Client: Which surface of small ribosomal subunit protein uS11 does my minibinder cover?

Target: MARKTNTRKKRVKKNIEAGIAHIRSTFNNTIVTLTDTHGNALSWSSAGALGFRGSRKSTPFAAQMAAEAASKVAMEHGLKTLEVTVKGPGAGREAAIRALQAAGLEVTAIRDVTPVPHNGCRPPKRRRV

Starting binder: SEEELEEERRNYERQRIAAEKDYQEMIEEGDFDEEDRRLFEAMFDYLDNELEIVEEELEELNQ

Consultant: Its two helices lie across the target's strands, covering I31 and W44, with basic R11, R24, K57 and K87 nearby. Every structure and effect here comes from computational prediction, not measurement.

Client: Binder loop residue D31 makes a salt bridge and a backbone hydrogen bond with target R24. How does D31→A compare in affinity with the parent, our best design so far?

Consultant: It closely matches the parent in the prediction. Alanine only grazes target T26, but binder E35 now pairs with R24, perhaps compensating.

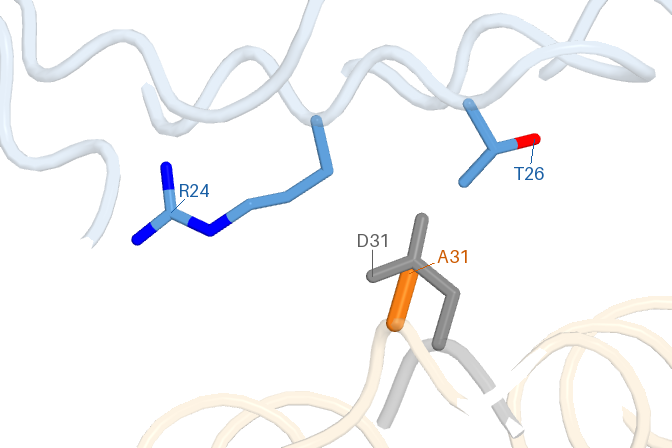
D31→A beside target R24 and T26, with the old side chain gray, the new one orange and target residues blue. Each close-up shows one of several predicted models, with close polar atoms joined by dashes; the text follows the consensus of the predictions, so the two can differ.

Client: Is D31→E, lengthening that same acid, predicted to bind better?

Consultant: No, comparably, so D31 stays. Glutamate keeps the backbone hydrogen bond to target R24 without the salt bridge, again suggesting that this bridge is dispensable.

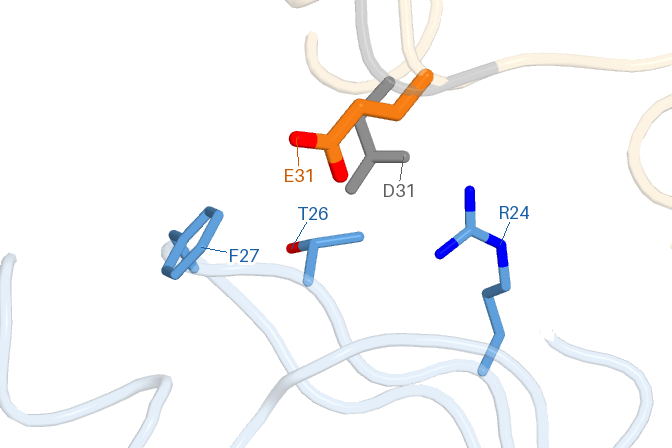
D31→E with target R24, T26 and F27.

Client: Binder L61, in helix 2, has no lasting target contact. Before I order L61→W, does it hurt binding?

Consultant: No, it's predicted to be essentially neutral. Contacts shift elsewhere, but tryptophan finds no steady partner, so its bulk probably goes unused.

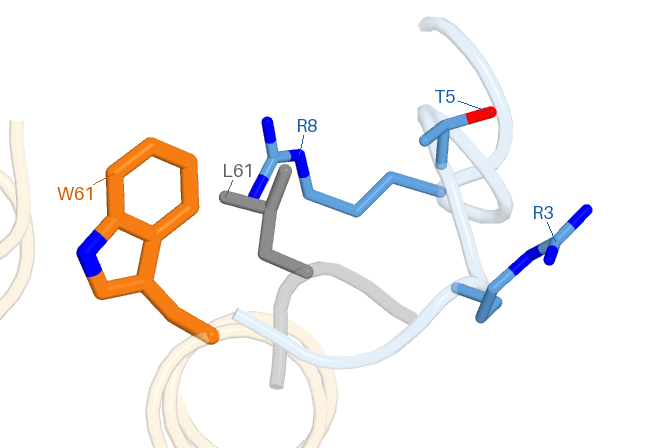
L61→W with target R3, T5 and R8.

Client: E8, in binder helix 1, pairs with target R11. How does the charge reversal E8→R compare?

Consultant: Its computed affinity is close to the parent's. The salt bridge disappears and arginine makes no stable contact, suggesting that pairing contributes little.

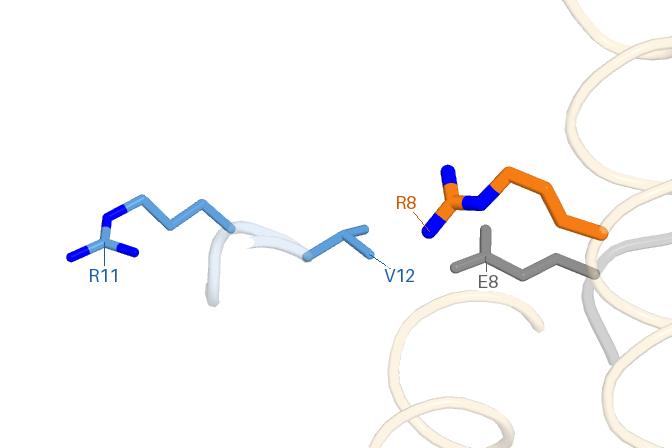
E8→R with target R11 and V12.

Client: In helix 1, D22 hydrogen-bonds to target N29 and S46 and rests against I31. Is D22→F the better binder?

Consultant: No, it's predicted to be worse. The mutant cannot be placed reliably, so its contacts are unknown. Phenylalanine's ring cannot make those hydrogen bonds and may crowd the site.

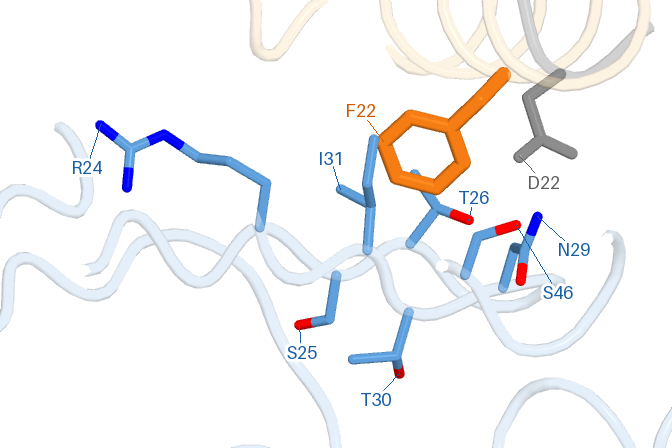
D22→F amid target residues including N29, I31 and S46.

Client: E35, in helix 2, forms a salt bridge with target K87. Does E35→A hurt binding?

Consultant: No, the modelled effect is neutral. Alanine scarcely reaches K87, but the parent's D33 and D36 also pair with that lysine, probably making E35 redundant.

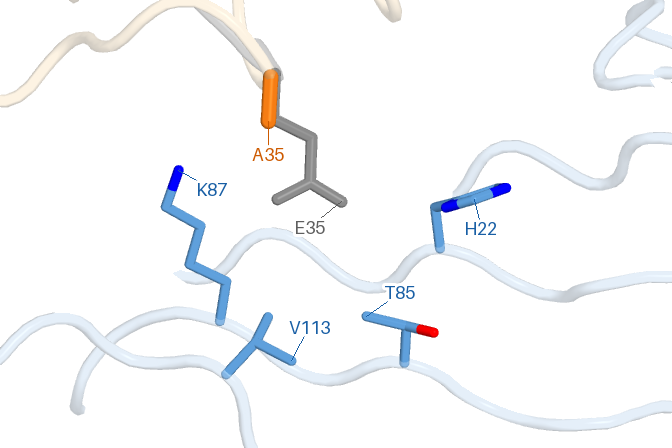
E35→A with target H22, T85, K87 and V113.

Client: How does E35→H, replacing the same acid, measure up?

Consultant: About level with the parent in predicted affinity. Histidine holds no steady contact, which fits a dispensable salt bridge.

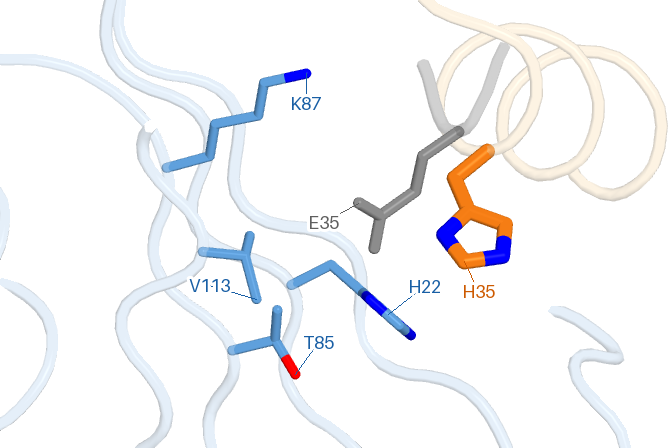
E35→H with target H22, T85, K87 and V113.

Client: E50, in helix 2, lacks a stable target partner. Is E50→L expected to bind better?

Consultant: Yes, it's predicted better and becomes the parent. Leucine has no steady contact either, but binder E52 gains a salt bridge to target K9, and binder E57 leaves target K10 to pair with R11. Leucine might stabilize the helix or alter its seating; the contacts don't settle why.

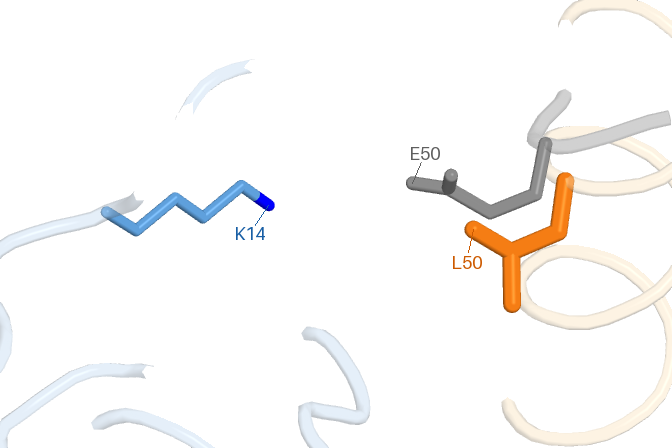
E50→L with target K14.

Client: In this parent, helix 2's M43 lies against target I31, T33 and W44. Would M43→I cost me binding?

Consultant: No, it's predicted to help greatly, and it is carried forward. Isoleucine keeps only the W44 contact, while binder M26 gains target T26 and the binder's E52 loses its bridge to K9. A shorter, less flexible hydrophobic side chain may let the helices settle better against the strands.

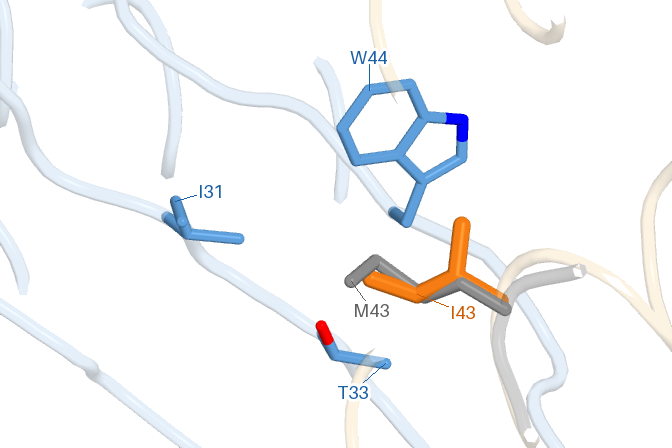
M43→I with target I31, T33 and W44.

Client: Binder D22 still hydrogen-bonds to target N29 and S46. How does D22→T compare with the new parent?

Consultant: It falls short in predicted affinity, so D22 stays. Threonine keeps the N29 bond and touches target I31 but loses S46, and binder E29 stops nestling against target N28. Aspartate probably suits this spot because it can accept hydrogen bonds from both partners.

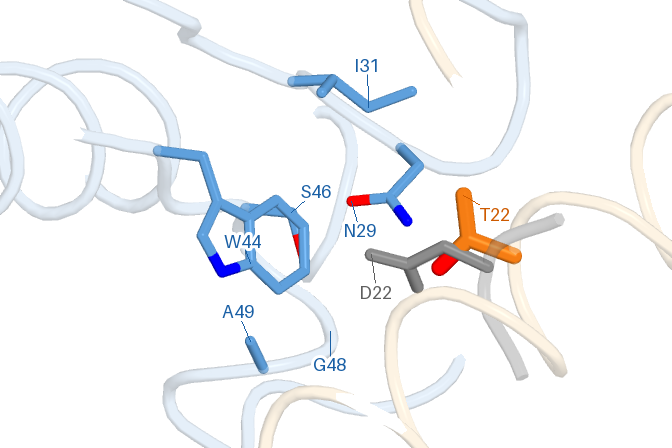
D22→T amid target residues including N29, I31 and S46.

Client: In helix 2, E56 forms a salt bridge with target R8, while L61 has no regular partner. Is E56→G/L61→A the better binder?

Consultant: Yes, it's predicted better, and both mutations join the parent. Neither new residue holds a target contact, though binder E52 now leans on target K9. That hardly explains the gain, since a salt bridge is lost and glycine usually weakens helices. Neither mutation can be credited alone.

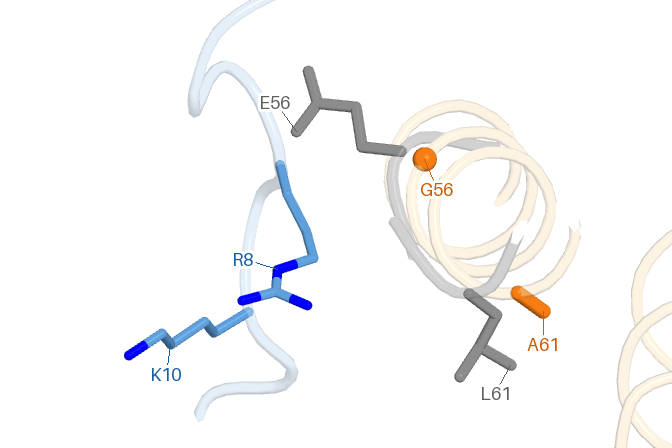
E56→G/L61→A with target R8 and K10.

Client: E60, near the end of helix 2, rests against target R8. Does E60→D weaken binding?

Consultant: No, it's computed to be about neutral, so the parent stands. Aspartate forms a salt bridge with R8, and binder G56 adds a backbone hydrogen bond to it. Such contacts may be worth little on an exposed target loop.

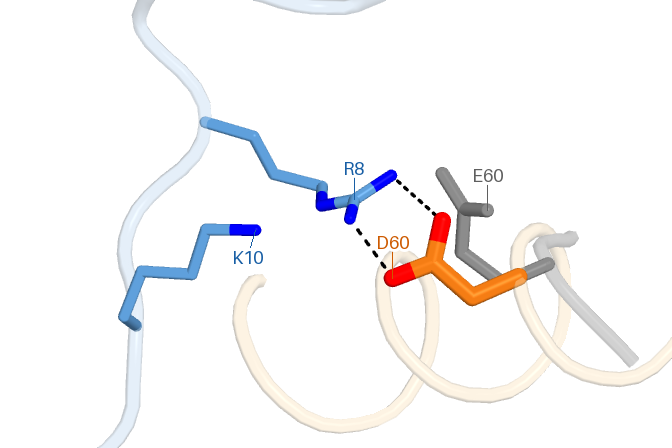
E60→D with target R8 and K10.

Client: Binder E35 still pairs with target K87. Where does E35→D stand against the parent?

Consultant: Their predicted affinities are similar. The shorter acid only brushes K87, which presumably remains satisfied by binder D33 and D36.

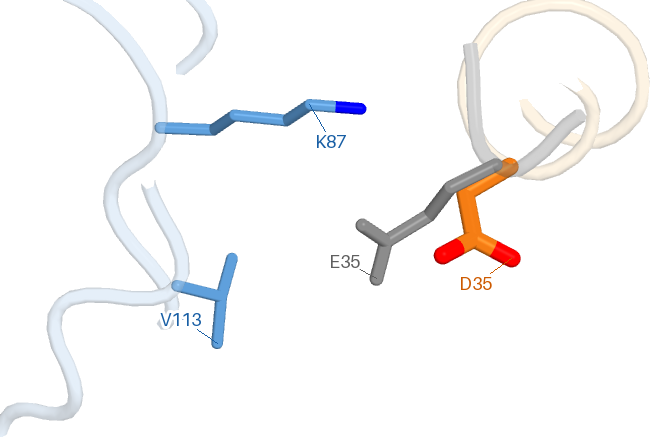
E35→D with target K87 and V113.

Client: N49, in helix 2, makes glancing contact with target K9. Is N49→E predicted to bind more tightly?

Consultant: No, about equally. Glutamate also just skims K9, so the opposite charges apparently fail to form a lasting pair.

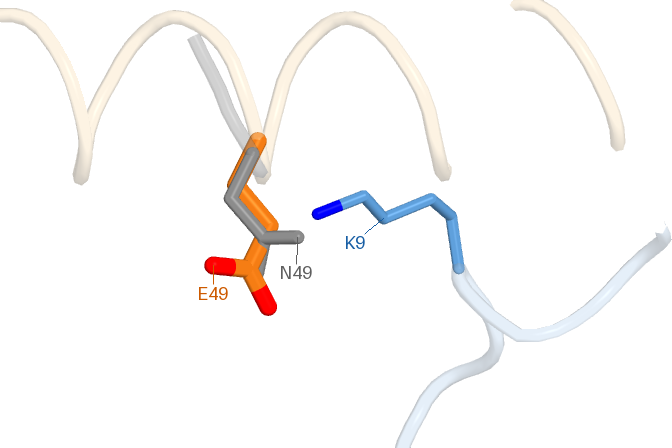
N49→E with target K9.

Client: E13, in helix 1, has no consistent target contact. Before I order E13→Q, does binding suffer?

Consultant: No, essentially no change is expected. Glutamine likewise stays clear of the target, probably too far away to matter.

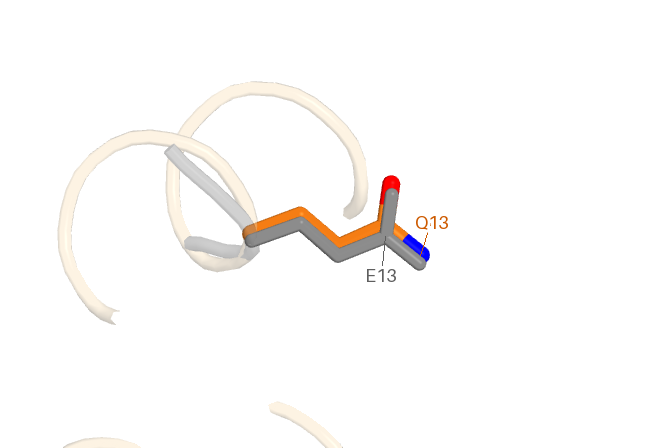
E13→Q, with no target residue near enough to draw.

Client: How does E60→W compare, replacing the glutamate that lies against target R8?

Consultant: Its modelled binding is much like the parent's, so E60 stays. Tryptophan only grazes target N6 and R8, apparently finding no pocket for its ring.

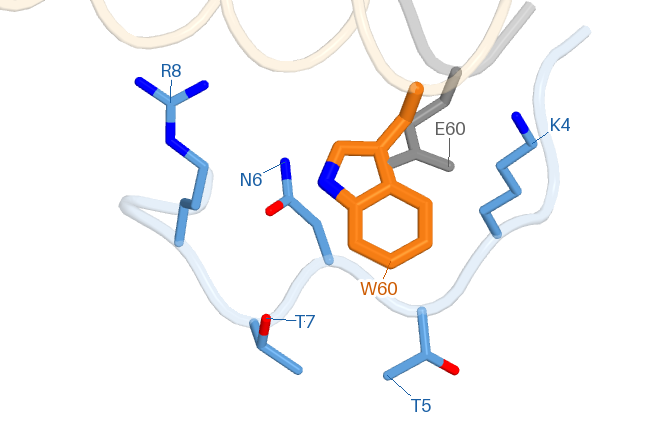
E60→W beside target residues including N6 and R8.

Client: Which design comes out best overall?

Consultant: The one carrying M43→I/E50→L/E56→G/L61→A. It is predicted to bind far better than the start, and its interface is modelled with confidence.

Final binder: SEEELEEERRNYERQRIAAEKDYQEMIEEGDFDEEDRRLFEAIFDYLDNLLEIVEGELEEANQ

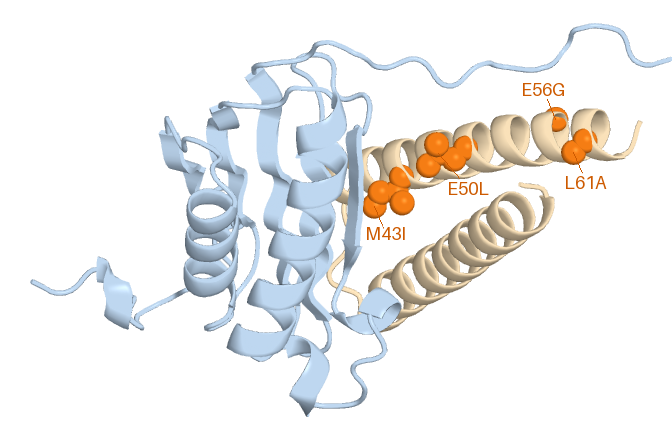
The final complex, with the target pale blue, the binder pale orange and side chains that differ from the start as orange spheres.

Client: So what does this target want from a binder?

Consultant: The predictions favor a hydrophobic center with well-placed polar groups beside it. At binder position 43, compact isoleucine against target W44 gives the largest gain. Binder Q15, A19, Y46 and L47 also surround W44, while L39 and F40 cover target H22, T33 and I31, though these binder positions are untested. Position 22 favors aspartate, bonding to target N29 and S46; avoid phenylalanine or threonine there.

Around that center, binder acids meet the target's basic residues, including D36 with R24 and K87, and E57 with R11. Yet the individual salt bridges from positions 8, 31 and 35 look dispensable, and another at 60 adds no clear benefit. The predictions also favor leucine at 50, and glycine at 56 together with alanine at 61, probably for indirect reasons. Expect little from tryptophan at 60 or 61, and give priority to the fit against W44 and the hydrogen bonds of binder D22.